Mutating an antibody Fv against a phage integrase domain

The target is a phage integrase N-terminal SAM-like domain-containing protein from Gammaproteobacteria.

Target sequence: MLQSVHQEMLRRRYAKRTIETYLHWIKRFILFHQKRHPETMGDAEVEAFLDHLVLKREVAAGTQALMLNTLCFLYRDIIGRPLSLNLNFVKSQRPRKLPVDGGNYP

Starting Fv, with heavy and light chains each numbered sequentially: VH: QVQLVQSGAEVKKPGASVKVSCKASGYNFAGSYIGWFRQAPGQGLEWIGDIFPGFGYTNYNEIFKGKATMTADTSTNTAYMELSSLRSEDTAVYYCSRLDEDLTFDYWGQGTLVTVSS VL: DIQMTQRPDSLSASVGDRVTMSCKSSQSILSPADGQDYLTWYQQKPGQPPKLLIYWASRRASGVPDRFSGSGSGTDFTFTISSLQPEDIATYYCQNYSVFGSTFGQGTKVEIK

Predicted starting complex, target first:
Amino acid sequence: MLQSVHQEMLRRRYAKRTIETYLHWIKRFILFHQKRHPETMGDAEVEAFLDHLVLKREVAAGTQALMLNTLCFLYRDIIGRPLSLNLNFVKSQRPRKLPVDGGNYP
Amino acid sequence: QVQLVQSGAEVKKPGASVKVSCKASGYNFAGSYIGWFRQAPGQGLEWIGDIFPGFGYTNYNEIFKGKATMTADTSTNTAYMELSSLRSEDTAVYYCSRLDEDLTFDYWGQGTLVTVSS
Amino acid sequence: DIQMTQRPDSLSASVGDRVTMSCKSSQSILSPADGQDYLTWYQQKPGQPPKLLIYWASRRASGVPDRFSGSGSGTDFTFTISSLQPEDIATYYCQNYSVFGSTFGQGTKVEIK
Repeated sequence: MLQSVHQEMLRRRYAKRTIETYLHWIKRFILFHQKRHPETMGDAEVEAFLDHLVLKREVAAGTQALMLNTLCFLYRDIIGRPLSLNLNFVKSQRPRKLPVDGGNYP
Repeated sequence: QVQLVQSGAEVKKPGASVKVSCKASGYNFAGSYIGWFRQAPGQGLEWIGDIFPGFGYTNYNEIFKGKATMTADTSTNTAYMELSSLRSEDTAVYYCSRLDEDLTFDYWGQGTLVTVSS
Repeated sequence: DIQMTQRPDSLSASVGDRVTMSCKSSQSILSPADGQDYLTWYQQKPGQPPKLLIYWASRRASGVPDRFSGSGSGTDFTFTISSLQPEDIATYYCQNYSVFGSTFGQGTKVEIK
């Protein structure tokens, strides 16, 4: 799975940082659901992972959005079975953390 | 409670093969990656690859492709790493370790010494 | 490939001393996925497997004493033992992890004077 995703993204000339992001979230998704292949999962499993990131991991809204974009890509472009347009999940309202020793923004 | 118990030390001749086992307990073996590592005497750690036992997904360090083969048996909760065409440079302690949800290798096996000598 | 370089290769210090060591990556290891540095510190004593001390650059693993800490981001990372104890004699390794693979530093050996 991850190798075929990697090769397809290279073929489409995605930037290395985007490839790293997508492979990261797909791997985290697999680890979260443990016993299930992504081809056997869908909307409910994606919703559960999105909820987990907010409720248990307290991720920023931007991070949750990157993960959602990744799984939309996986199901649309790799598996060939798009996710529903109206997924139901808890949305993060957390801002991205700023560096502690980076000073204040004006 | 998480344990990784490896097979015992092996002594092999150049050209032989060895298969090291790593038996897992205390967690869902099929649902976590197992990484394999080696450490030559007096040297640092080197990543060989990792395997997801549930689906048999493997990722190899390029230097070990064709040298190492990782497999897993989810019915016995045991991961395996086989080294082929052994050379004296393959003498090392071999470790298995679990990759957790935070992408951190948190529990390690006790190590398996493989000695390759004439 | 990302290379991890540790400094110094070895050090000697007295019990109670503050000990620091560095780990530098050849390129930023800050994950674009979530903004975390997947940088881990291990302690290894002779004849034993590595023991996890610090993950995500600065988080202590469960049961690890408060004297161990990590800091840094991107390319420059520091591991500190605030008050060296006799049982801290070991080699310390940093490790980078990504979906592309994993790389260790060569280690820093810590001895008591």

All structures and binding changes described here are computed predictions, not measurements.

The first step is heavy G31Y, at a CDR-H1 glycine that only grazes target L31 and Q34. Predicted affinity is about unchanged, and the starting design remains the parent. The tyrosine lies against target Q34, K35 and R36, but heavy F55 loses target R36 and heavy Y57 loses its hydrogen bond to target H37. Gains and losses may simply cancel.

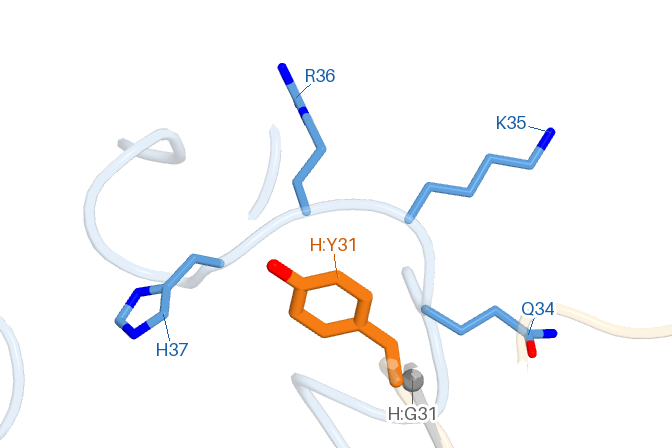
Heavy G31Y near target Q34, K35, R36 and H37, with the old binder laid onto the new pose, the old side chain gray, the new one orange and target residues blue. Here and below, any dashes link polar atoms that lie close in one sampled model; the discussion ignores those that don't recur across predictions.

Light F100H replaces a CDR-L3 phenylalanine that rests against target H6, K16, I19 and E20. The mutant is predicted to bind worse and is dropped. Histidine keeps only the contact with E20. A smaller, more polar ring is probably a poorer partner for I19 and the hydrocarbon stem of K16.

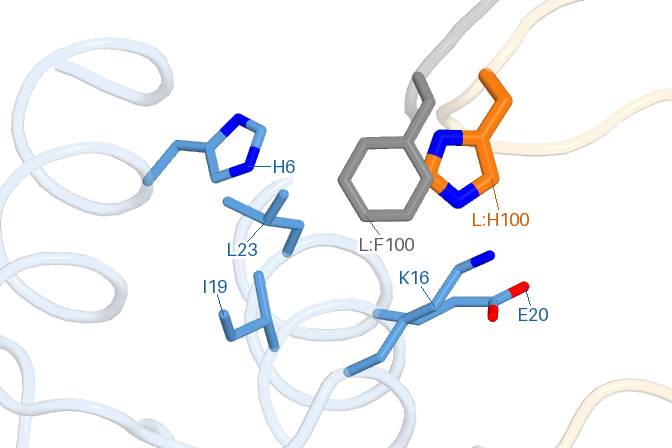
Light F100H with target H6, K16, I19, E20 and L23.

In CDR-H3, heavy L103F changes a leucine that leans on target R28. The prediction puts it about level with the parent, so leucine stays. Phenylalanine spreads across target H24, K27, R28 and L31. There is evidently room for a ring, but touching more of the target need not improve a design.

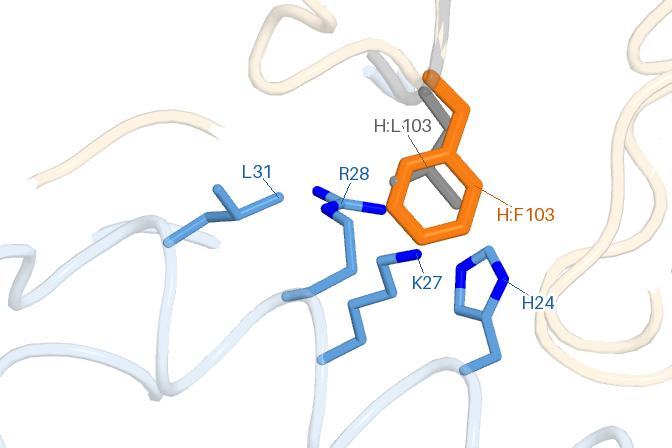
Heavy L103F with target H24, K27, R28 and L31.

The next step pairs heavy N28D with light Y38E. Heavy N28 hydrogen-bonds to target Q34 and touches K35, while light Y38, in CDR-L1, sits against target H24. Together the mutations are predicted to diminish binding, and neither is kept. The aspartate hardly reaches its former partners, and the glutamate puts a negative charge near target E20. Lost contacts and charge repulsion could both contribute.

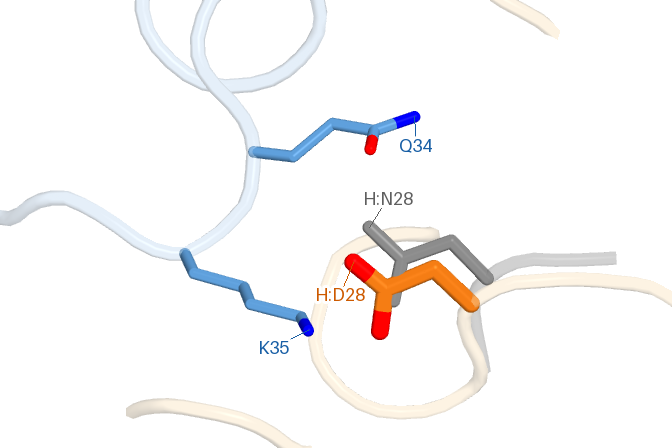
Heavy N28D with target Q34 and K35.

Light V99T alters a CDR-L3 valine nestled among target E20, L23 and H24. It comes out behind in the prediction and is set aside. Threonine holds on to L23 and H24 and trades E20 for K27. Since the two side chains are nearly the same shape, the likely cost is placing a hydroxyl where a methyl suited the nonpolar surface.

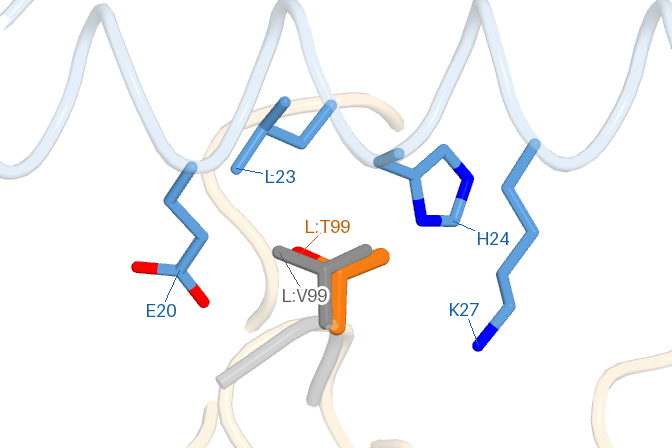
Light V99T with target E20, L23, H24 and K27.

Heavy Y33E replaces a CDR-H1 tyrosine lying against target K27 and L31. This mutation is predicted to boost binding, and the mutant becomes the parent. Glutamate still touches K27 and now forms a salt bridge with it. Heavy F52 takes over the contact with target L31, and heavy F55 gains target I30 and P38, although heavy Y57 loses some contacts. The lysine probably benefits from a charged partner while neighboring rings cover the hydrophobic surface.

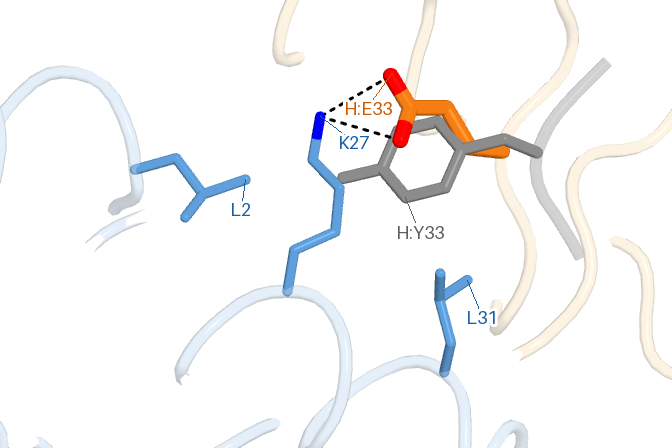
Heavy Y33E with target L2, K27 and L31.

Heavy L99Y/L103H changes two CDR-H3 leucines. In the current parent, heavy L99 touches target L31, and heavy L103 touches target H24, K27 and R28. Predicted affinity is lower, so both leucines stay. Neither new ring makes a lasting contact, and the pose shifts, with heavy F52 losing target I30 and heavy F55 losing target H37. Phenylalanine was tolerated at heavy 103, so ring shape alone is an unlikely explanation. The polarity of histidine or the bulk of tyrosine could be responsible.

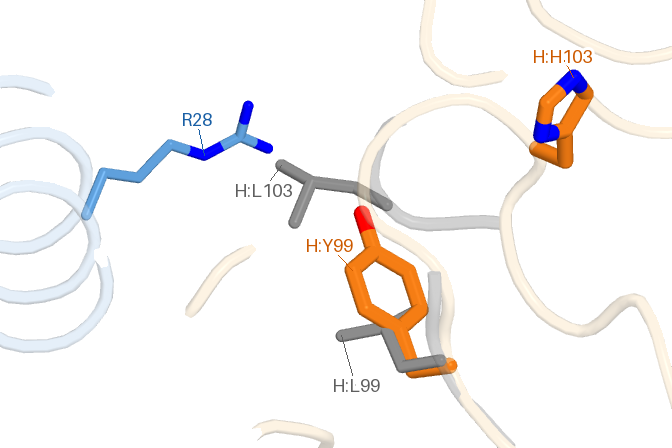
Heavy L99Y/L103H near target R28, with the old binder laid onto the new pose.

Light Y38G removes a side chain that now lies against target H24 and hydrogen-bonds to both H24 and R28. The result is predicted to bind worse and is not carried forward. Glycine has no stable contact with the target, and new packing by heavy E101 and D102 does not make up for it. The tyrosine's ring and hydroxyl appear useful, which also fits the earlier result with glutamate here.

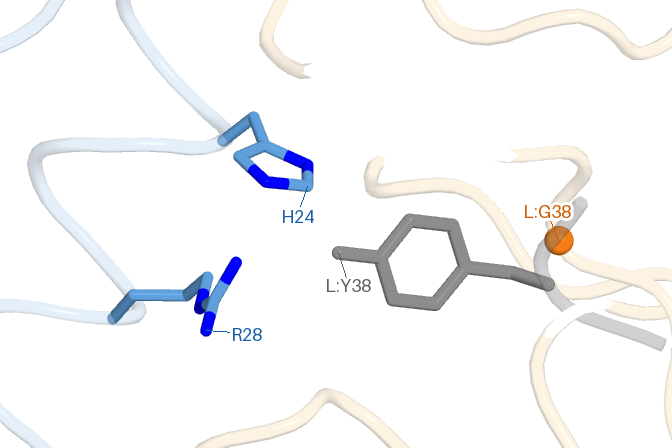
Light Y38G with target H24 and R28.

Light D34Y changes a CDR-L1 aspartate that touches target W25 and forms a salt bridge with R28. It comes out far behind in the prediction and is discarded. The complex cannot be modelled with confidence, so no new contacts can be trusted. Losing the negative charge beside R28 is a plausible cause, perhaps worsened by the larger side chain.

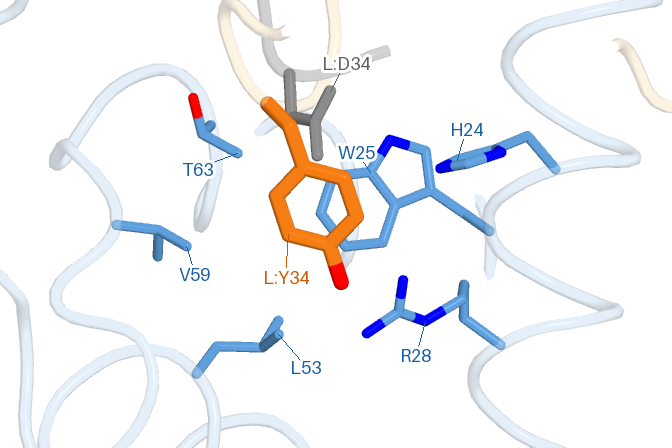
Light D34Y with target H24, W25, R28, L53, V59 and T63.

Heavy G31Y is now tried on the parent carrying heavy Y33E, where the glycine makes a backbone-to-backbone hydrogen bond with target Q34. This time predicted affinity is higher, and the mutation is kept. The tyrosine lies along target I30 and Q34 through H37, and hydrogen-bonds to the backbone of H37. Heavy F52 and F55 gain contacts at the target's N terminus, while heavy N28 loses target K35. Heavy Y33E may have let this region settle so that the new ring fits better. A mutation that is neutral in one background can be worth retesting in another.

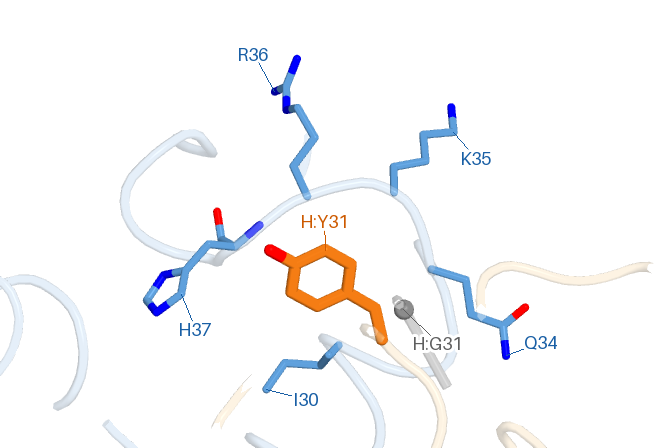
Heavy G31Y with target I30, Q34, K35, R36 and H37.

Heavy G56S, in CDR-H2, comes together with light Q36R, in CDR-L1. Neither original residue is in regular contact with the target. The pair is predicted to bind better, and both join the parent. The serine remains out of contact, whereas the arginine hydrogen-bonds to the backbone of target R57. Light R59 also gains a salt bridge with target E58, and heavy D102 settles against target R57, though light W56 loses target R28. A firmer hold around R57 and E58 may explain the gain, but neither mutation is tested alone, so the credit cannot be divided.

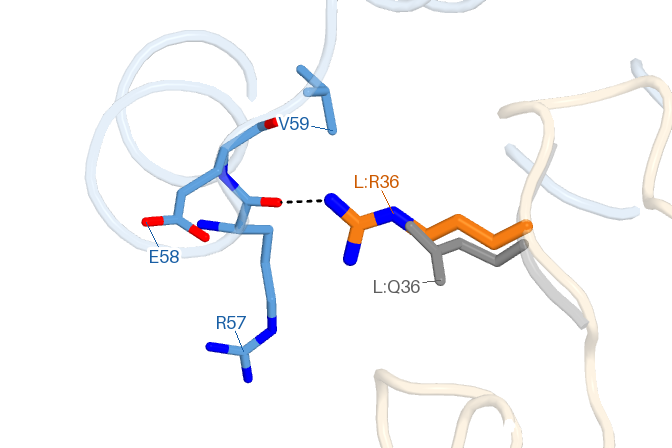
Light Q36R with target R57, E58 and V59.

The following step combines heavy D102G with light Y97F. Heavy D102, in CDR-H3, forms salt bridges with target R28 and R57, and light Y97, in CDR-L3, hydrogen-bonds to target K27. The combination is predicted to diminish binding, and the parent stands. Glycine only brushes R57, and phenylalanine, lacking the hydroxyl, loses K27. Heavy E101 picks up a salt bridge with target R28, apparently too little to compensate. Either mutation could account for the drop.

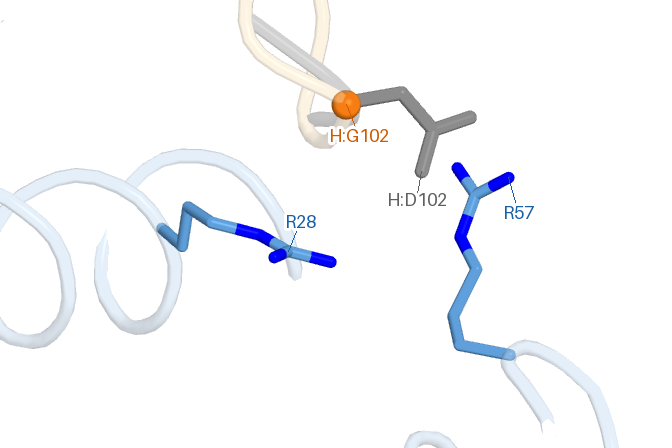
Heavy D102G with target R28 and R57.

Heavy Y57V/E101W alters CDR-H2 and CDR-H3. Heavy Y57 rests on target L2 and Q3 and hydrogen-bonds to H6. Heavy E101 touches target L31 and F32, hydrogen-bonds to H52, forms a salt bridge with R57 and makes a backbone hydrogen bond to R28. Predicted affinity is far lower, and both mutations are dropped. Valine keeps only L2. Tryptophan retains the backbone bond and packs broadly, reaching target F49 and L53, but gives up the salt bridge and the bond to H52. The added hydrophobic contact seems unable to offset the combined losses at the two sites.

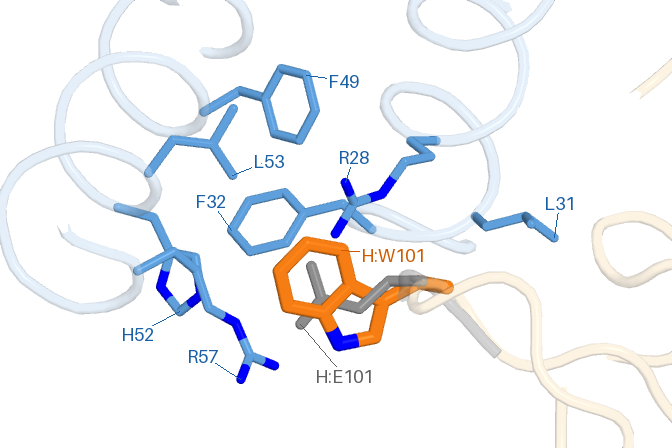
Heavy E101W with target R28, L31, F32, F49, H52, L53 and R57.

Light G101S changes a CDR-L3 glycine that has no consistent contact with the target. Predicted binding is essentially the same, and the parent is retained. Serine does not engage the target either, so the position probably tolerates a small side chain without gaining from it.

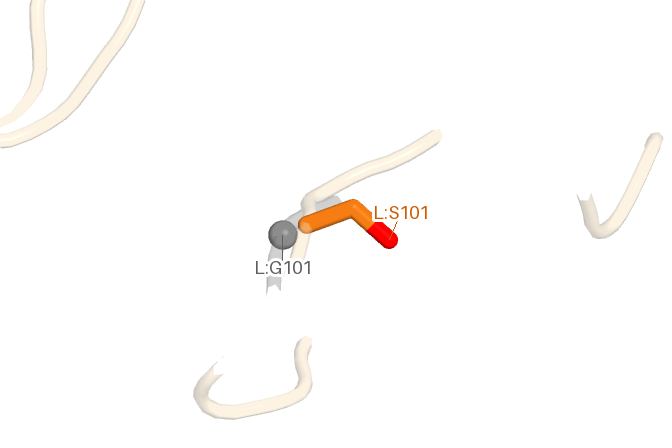
Light G101S, with no target residue close enough to be drawn.

Light D34S/F100L changes the aspartate that touches target W25 and pairs with R28, along with the phenylalanine resting on target K16, I19 and E20. The double mutant is predicted to bind far worse and is not kept. Serine still touches W25 but lacks the salt bridge, leucine loses I19, and heavy D102 loses its own salt bridge to target R28. Both tyrosine and serine at light 34 accompany large drops, which suggests that the charge matters, although the leucine may share the blame here.

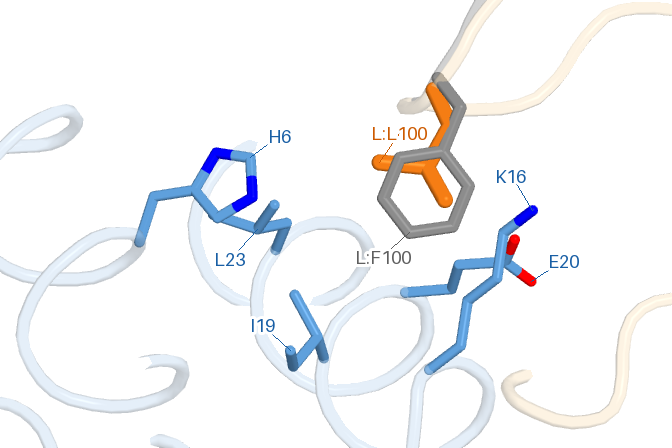
Light F100L with target H6, K16, I19, E20 and L23.

The best design overall carries heavy G31Y/Y33E/G56S and light Q36R. It has a confidently modelled interface and is predicted to bind far better than the starting Fv.

Final sequence: VH: QVQLVQSGAEVKKPGASVKVSCKASGYNFAYSEIGWFRQAPGQGLEWIGDIFPGFSYTNYNEIFKGKATMTADTSTNTAYMELSSLRSEDTAVYYCSRLDEDLTFDYWGQGTLVTVSS VL: DIQMTQRPDSLSASVGDRVTMSCKSSQSILSPADGRDYLTWYQQKPGQPPKLLIYWASRRASGVPDRFSGSGSGTDFTFTISSLQPEDIATYYCQNYSVFGSTFGQGTKVEIK

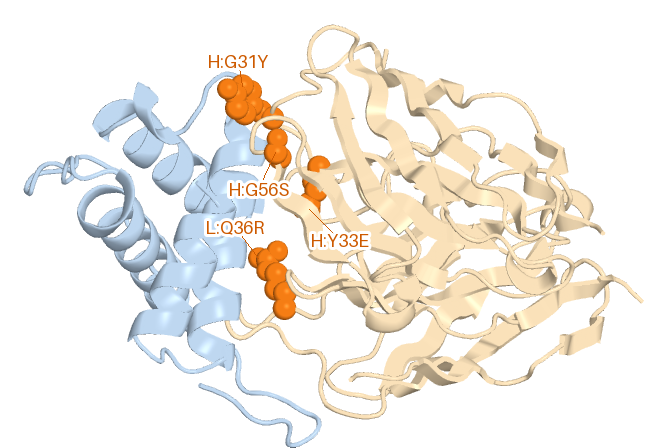
The whole final complex, with the target pale blue, the binder pale orange and side chains that differ from the start as orange spheres.

The predictions favor a binder that meets this target's basic residues with acidic side chains: heavy E33 for target K27, light D34 and heavy D102 for target R28, and heavy E101 and D102 for target R57. Tyrosines at light 38 and 97 add hydrogen bonds to target R28 and K27. Near target R57 and E58, the favored design uses light R36 to reach the backbone and light R59 to pair with the glutamate.

Around these charges, the predictions favor aromatic and nonpolar packing. Heavy Y31, alongside heavy E33, covers target Q34 through H37, while heavy F52, F55 and Y57 cover the target's N terminus and the surface around I30. Light V99 suits target L23 and H24, light F100 suits the patch around target I19, and heavy 103 accepts leucine or phenylalanine. The changes to avoid are removing the acidic partners of target R28 and R57, even for broader packing, stripping the ring from light 38 or placing an acid there near target E20, and making light 99 or 100 more polar.